Changing a minibinder against an archaeal DUF134 protein

The target is a DUF134 domain-containing protein from a Euryarchaeota archaeon. Its site is mostly helical, combining arginines and a tryptophan with a hydrophobic patch.

Target sequence: MENMLNRRKGRPPTAKRVTYNYLPREFYVEGAVESVVLDVFELEALRLVDCEGLSLQGAAERMGTSRSTVWRLLRRGRRKLADAVVHGKRIVLKGR

Starting binder, 85 residues: MSKEERRKDLREDVEQLYEDIKALAKAAKKATTKEQREILKELAKPVIRLLDELEKQVKEDPELSDLLKYVKDSRKIFKEVFENQ

Predicted starting complex, target first:
């Protein structure tokens, strides 16, 4: 029980849930001098919606957040991926 | 959830997916290799699949019939940018 007391006393932020264990990774592009960083919440939204095919509402429920938040995460993640592909940028997965 | 809230959600979803397909198409037009365009196509496929699923719900509601143009335009963009190469 190294997570002492679960720290339930503090004021929690409005938190998104991420249940998948993302490991830190990098996808290297030869000659890349720039990187895009996908954060864990963008990854989870992409996984639930684009890989697993959940509805936006279903993903929002799984993540414990709003549908508009899922939209924002998907848009950011998709734009980062497209940017990396077009401009030859390294893709860095920021794990948990 | 009220029927009006559901309609608002569907409208937002379709309009956002339309914006997403446009952004991916713009990126594809900047791509310099066939490999880059194929990767962008794979990113666009889920957007189209979700639009196709939402179309079924849109067709059930006459108050949302204006959204069918976004679905049609998105398919046209996908075909013109990703399938005719």
């Amino acid at each position: 029980m190294e997570n002492m007391l679960n720290r339930r006393k503090g004021r929690p932020p409005t938190a998104k849930r991420v249940t998948y264990n993302y490991l830190p990774r990098e996808f290297y592009v030869e000659g890349a001098v720039e990187s895009v960083v996908l954060d864990v919440f963008e990854l989870e939204a992409l996984r639930l919606v684009d890989c697993e095919g959940l509805s936006l509402q279903g993903a929002a429920e799984r993540m414990g957040t709003s549908r508009s938040t899922v939209w924002r995460l998907l848009r950011r993640g998709r734009r980062k991926l497209a940017d990396a592909v077009v401009h030859g940028k390294r893709i860095v997965l920021k794990g948990r | 959830m009220s029927k009006e809230e559901r309609r608002k959600d569907l409208r937002e979803d379709v309009e956002q997916l339309y914006e997403d397909i446009k952004a991916l198409a713009k990126a594809a037009k900047k791509a310099t290799t066939k490999e880059q365009r194929e990767i962008l196509k794979e990113l666009a496929k889920p957007v189209i699949r979700l639009l196709d699923e939402l179309e079924k719900q849109v067709k059930e509601d006459p108050e949302l019939s204006d959204l069918l143009k976004y679905v049609k335009d998105s398919r046209k963009i996908f075909k013109e940018v990703f399938e005719n190469q």

The binder's first helix lies against target Arg67, Trp71 and Arg78, while its second covers target Asp50, Leu81, Ala82 and Val85. No experiment stands behind these structures or outcomes; all are predictions. Each design changes the current lead, initially the starting binder.

Once E15L is introduced, the predicted interaction weakens. Binder Glu15, in the first helix, has no stable contact with the target, and the leucine variant cannot be placed reliably, so contacts do not explain the loss.

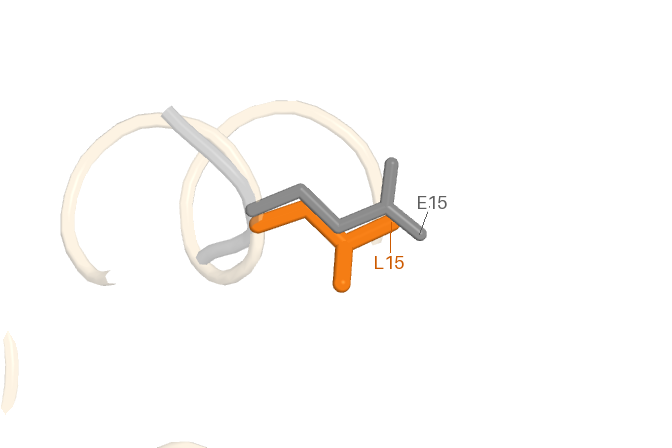
E15L, with the old side chain gray and the new one orange; target residues, blue in other close-ups, are too distant to appear. Each close-up shows one of several predicted models, with close polar atoms joined by dashes; some don't hold up in repeat predictions, and the text doesn't count them.

Following L24G, modelled binding is reduced. Binder Leu24, in the first helix, only grazes target Ala82, and the variant's position is uncertain. Glycine may cost helix stability as well as that light touch.

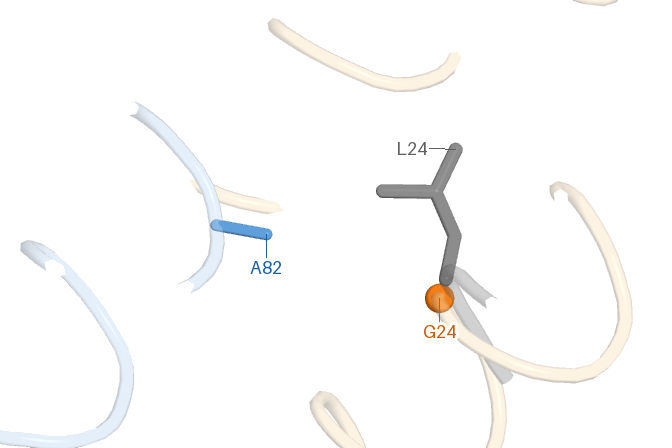
L24G beside target Ala82.

With L17Y and E19G, predicted affinity sinks below the current lead's. In the first helix, binder Leu17 rests against target Trp71, while binder Glu19 has no lasting partner. No dependable arrangement emerges for the variant. Tyrosine might crowd the tryptophan, or glycine might loosen the helix.

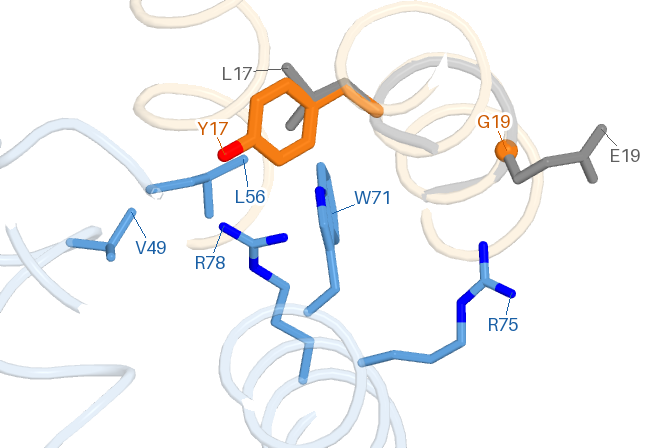
L17Y and E19G laid onto the earlier design's pose, with target Val49, Leu56, Trp71, Arg75 and Arg78.

Once L17D is introduced, the computed interaction weakens, with no clear binding geometry. Aspartate puts a charge where leucine offers target Trp71 a nonpolar surface. Both designs at this position are consistent with a preference for a medium-sized hydrophobic side chain.

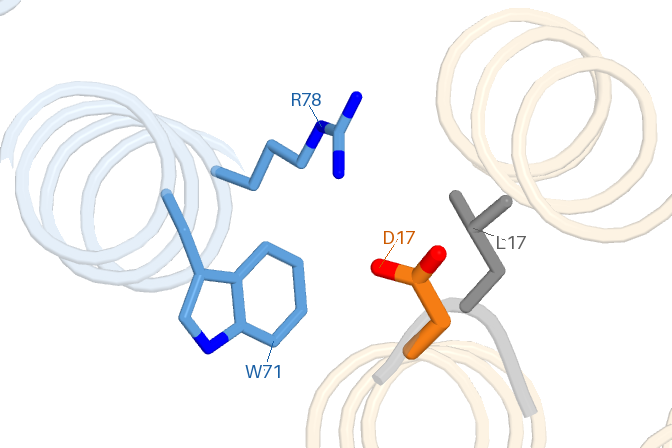
L17D near target Trp71 and Arg78.

Following E15L and E53R together, predicted binding is greatly enhanced. Binder Leu15 still finds no steady partner. In the second helix, however, binder Arg53 hydrogen-bonds to the backbone of target Gly53, where the glutamate made no stable contact. Since E15L alone does worse, the gain probably comes from arginine, whose long side chain can donate hydrogen bonds. Both changes enter the current lead.

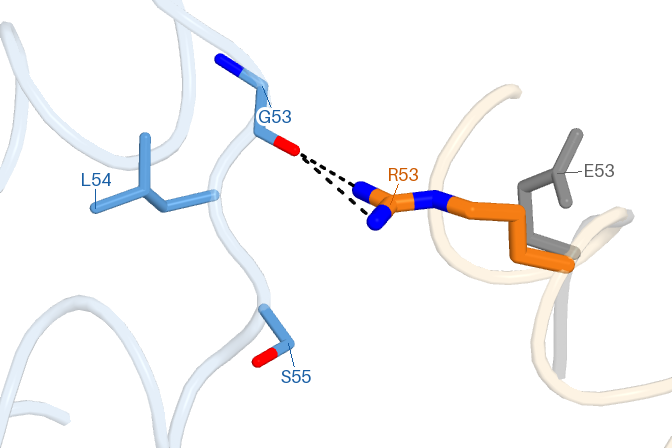
E53R with target Gly53, Leu54 and Ser55.

The expected affinity of the variant with L40I and V47W falls far below the current lead's. In the second helix, binder Leu40 sits against target Ala82 and Val85, and binder Val47 against target Arg78. The variant has no trustworthy placement. Either isoleucine's different branching or tryptophan's bulk could spoil the fit.

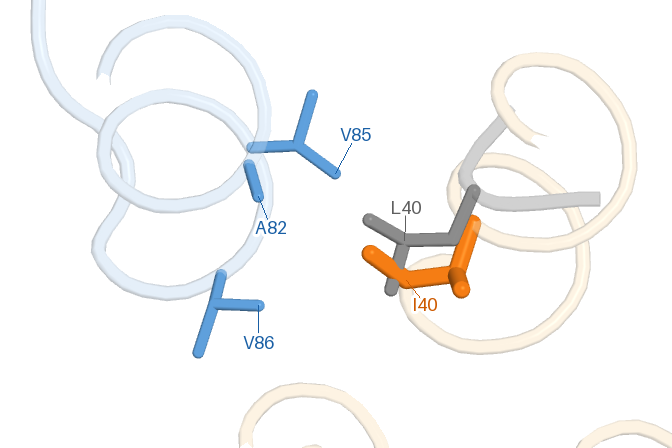
L40I with target Ala82, Val85 and Val86.

Once R49K is introduced, the modelled interaction weakens sharply. Binder Arg49, in the second helix, hydrogen-bonds to the backbone of target Asp50, whereas lysine holds no steady contact. The charge is unchanged, so arginine's reach and bonding geometry seem to matter.

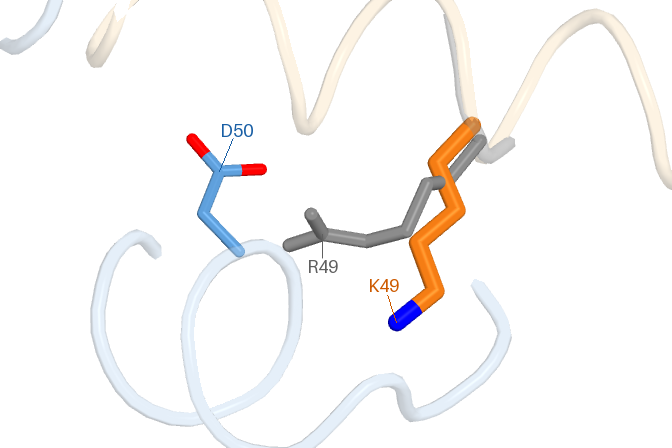
R49K beside target Asp50.

Following D9N, computed binding is enhanced, and the change is carried forward. Binder Asp9, in the first helix, forms a salt bridge with target Arg67; asparagine still lies against that arginine and hydrogen-bonds to it instead. With binder Glu12 and Asp13 nearby, further negative charge may be unnecessary.

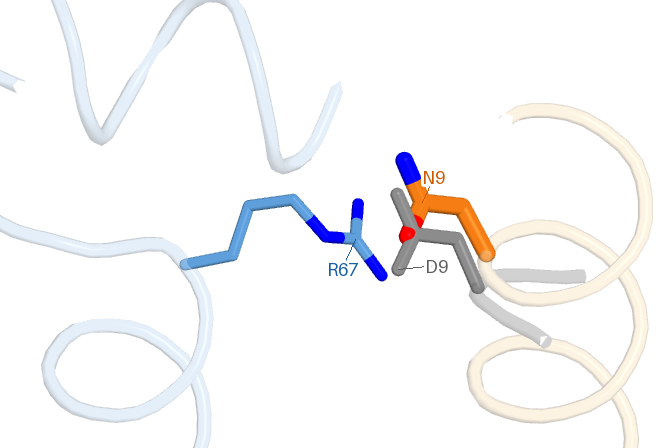
D9N beside target Arg67.

With E12A and Q16A, predicted affinity drops far below the current lead's. In the first helix, binder Glu12 forms a salt bridge with target Arg67, while binder Gln16 leans on target Trp71 and hydrogen-bonds to target Arg75. The alanines strip away these polar side chains and leave the complex poorly defined, though this design cannot apportion the loss.

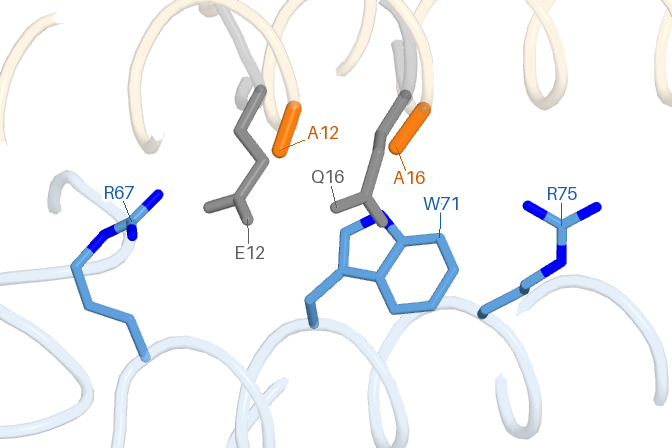
E12A and Q16A with target Arg67, Trp71 and Arg75.

Once K8E and E12A are introduced, the predicted interaction weakens greatly, and the binder cannot be positioned with confidence. Binder Lys8, in the first helix, has no regular target partner. The lost salt bridge to target Arg67 is therefore the likelier cause, although the charge reversal could contribute.

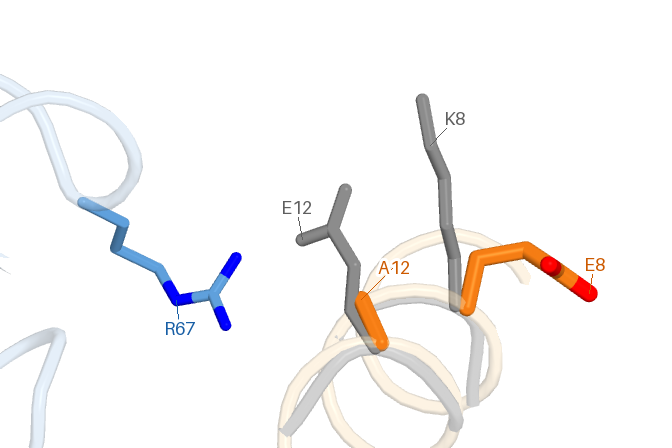
K8E and E12A with target Arg67.

Following E12A alone, modelled binding is greatly reduced. Binder Ala12 merely brushes target Trp71, and a new hydrogen bond from binder Gln16 to that tryptophan evidently does not compensate. This isolates the change and suggests that the glutamate's salt bridge to target Arg67 is important.

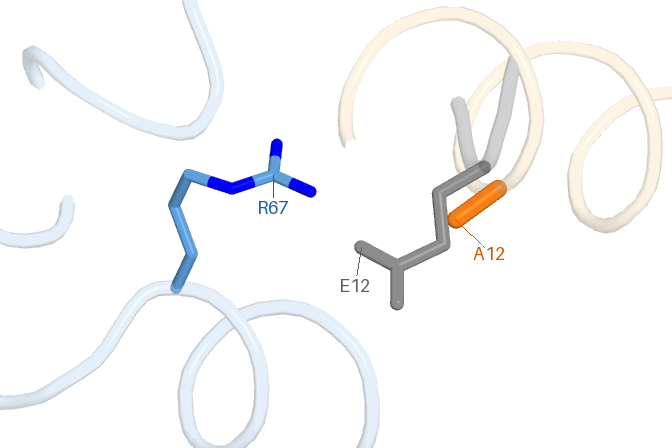
E12A beside target Arg67.

With K8E and L24Y, expected affinity rises above the current lead's, and both changes are kept. Binder Glu8, like the lysine, makes no lasting contact. Binder Tyr24 settles against target Arg78 and Ala82, where leucine only skimmed the alanine, while binder Val47 loses its contact with that arginine. The broad ring plausibly fills the space better, but neither change is tested alone.

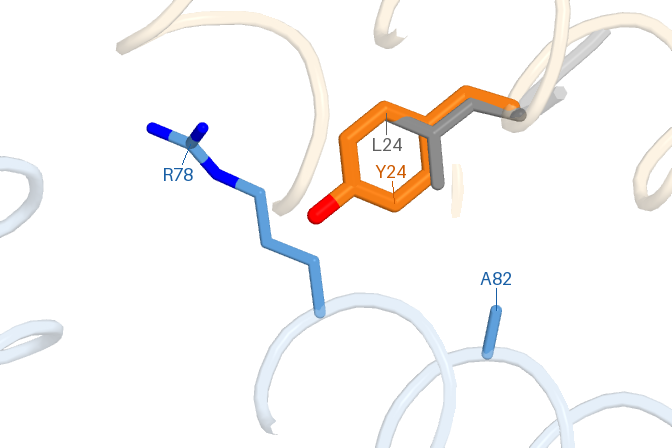
L24Y with target Arg78 and Ala82.

Once E12A and Q36K are introduced, the computed interaction weakens sharply, leaving no reliable arrangement. Binder Gln36, in the second helix, rests on target Val85 and hydrogen-bonds to the backbone of target Val85 and Val86. Losing the salt bridge from binder Glu12 could explain the result by itself, so little is learned about the lysine.

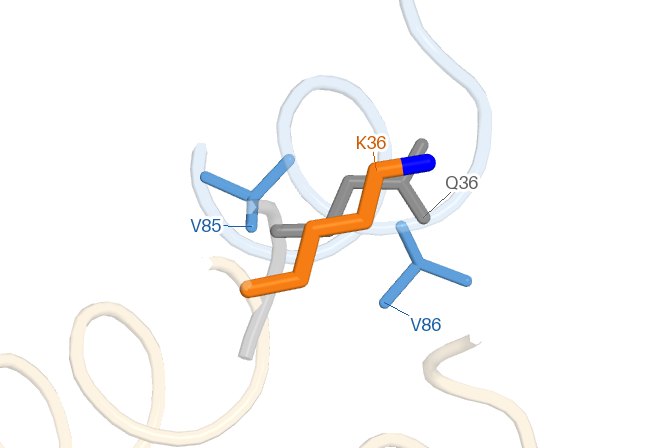
Q36K with target Val85 and Val86.

Following Q16A and Q36K, predicted binding is reduced. Binder Ala16 still touches target Trp71 and bonds through its backbone to target Arg75, but the side-chain hydrogen bond is gone. Binder Lys36 keeps its packing against target Val85 and its bond to target Val86, yet loses the bond to the Val85 backbone. Binder Val47 regains contact with target Arg78. Either missing hydrogen bond could underlie the decline.

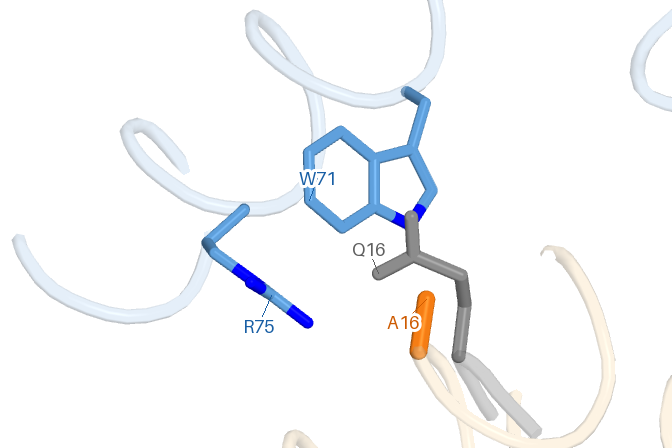
Q16A with target Trp71 and Arg75.

The D20G variant's predicted affinity stays about level with that of the current lead, which is retained. Binder Asp20, in the first helix, forms salt bridges with target Arg75 and Arg78; glycine scarcely reaches the latter. Binder Asp13 leaves target Trp71 to bond with the backbone of target Leu56, and binder Leu15 now meets the tryptophan. Binder Gln16 gains contact with target Leu56 and loses its backbone bond to target Arg75. This rearrangement may offset the missing salt bridges.

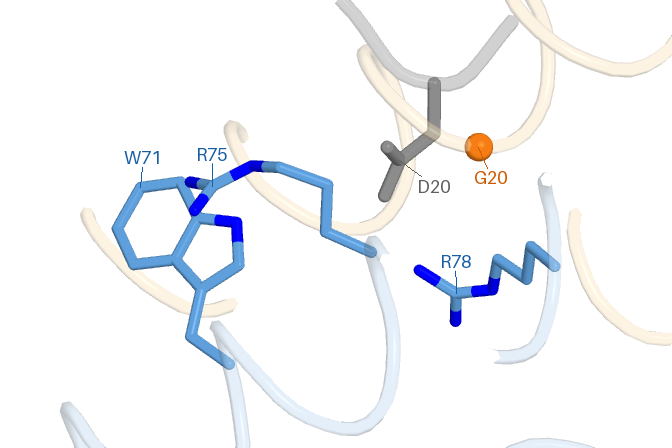
D20G with target Trp71, Arg75 and Arg78.

Once P46K is introduced, the modelled interaction weakens greatly. Binder Pro46, in the second helix, nestles against target Asp50. Lysine might seem a natural partner for that acid, yet the variant has no convincing placement. Proline's compact shape, or its effect on the helix, may matter more than charge.

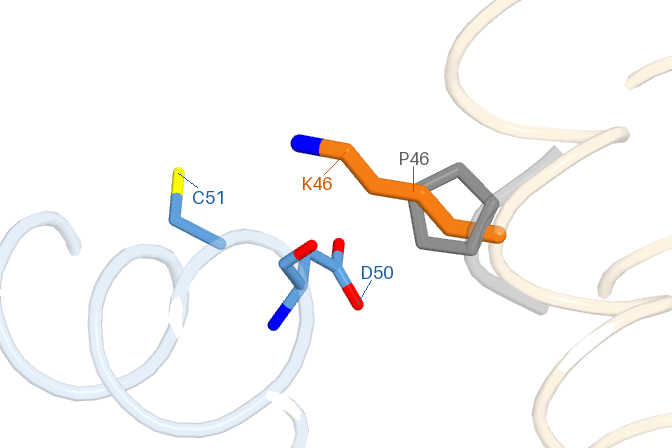
P46K laid onto the earlier design's pose, with target Asp50 and Cys51.

The best design overall carries K8E, D9N, E15L, L24Y and E53R. It is predicted to bind far better than the start, with a confidently modelled interface.

Final sequence: MSKEERRENLREDVLQLYEDIKAYAKAAKKATTKEQREILKELAKPVIRLLDRLEKQVKEDPELSDLLKYVKDSRKIFKEVFENQ

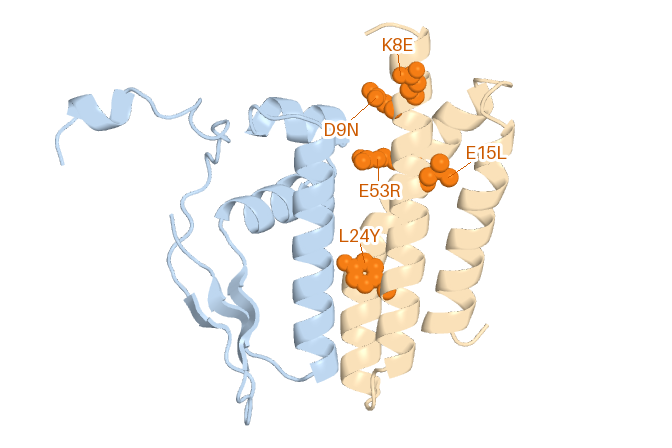
The final complex, with the target pale blue, the binder pale orange and side chains that differ from the start as orange spheres.

The predictions favor a binder whose first helix meets target Arg67 with acidic Glu12 and Asp13 and neutral, polar Asn9. Binder Gln16 and hydrophobic Leu17 cover target Trp71, and an aromatic residue at binder position 24 appears to suit target Arg78 and Ala82. The salt bridges from binder Asp20 seem dispensable.

On the second helix, the favored binder lays nonpolar Ile39, Leu40 and Leu43 over the target's hydrophobic patch, keeps compact Pro46, and reaches the target backbone with the hydrogen-bond donors Gln36 and Arg53. Arginine is also preferred to lysine at binder position 49, although its backbone bond is not among the final contacts. The predictions argue against removing the acid at binder position 12, placing an acid at 17, or introducing glycine at 24 or lysine at 46.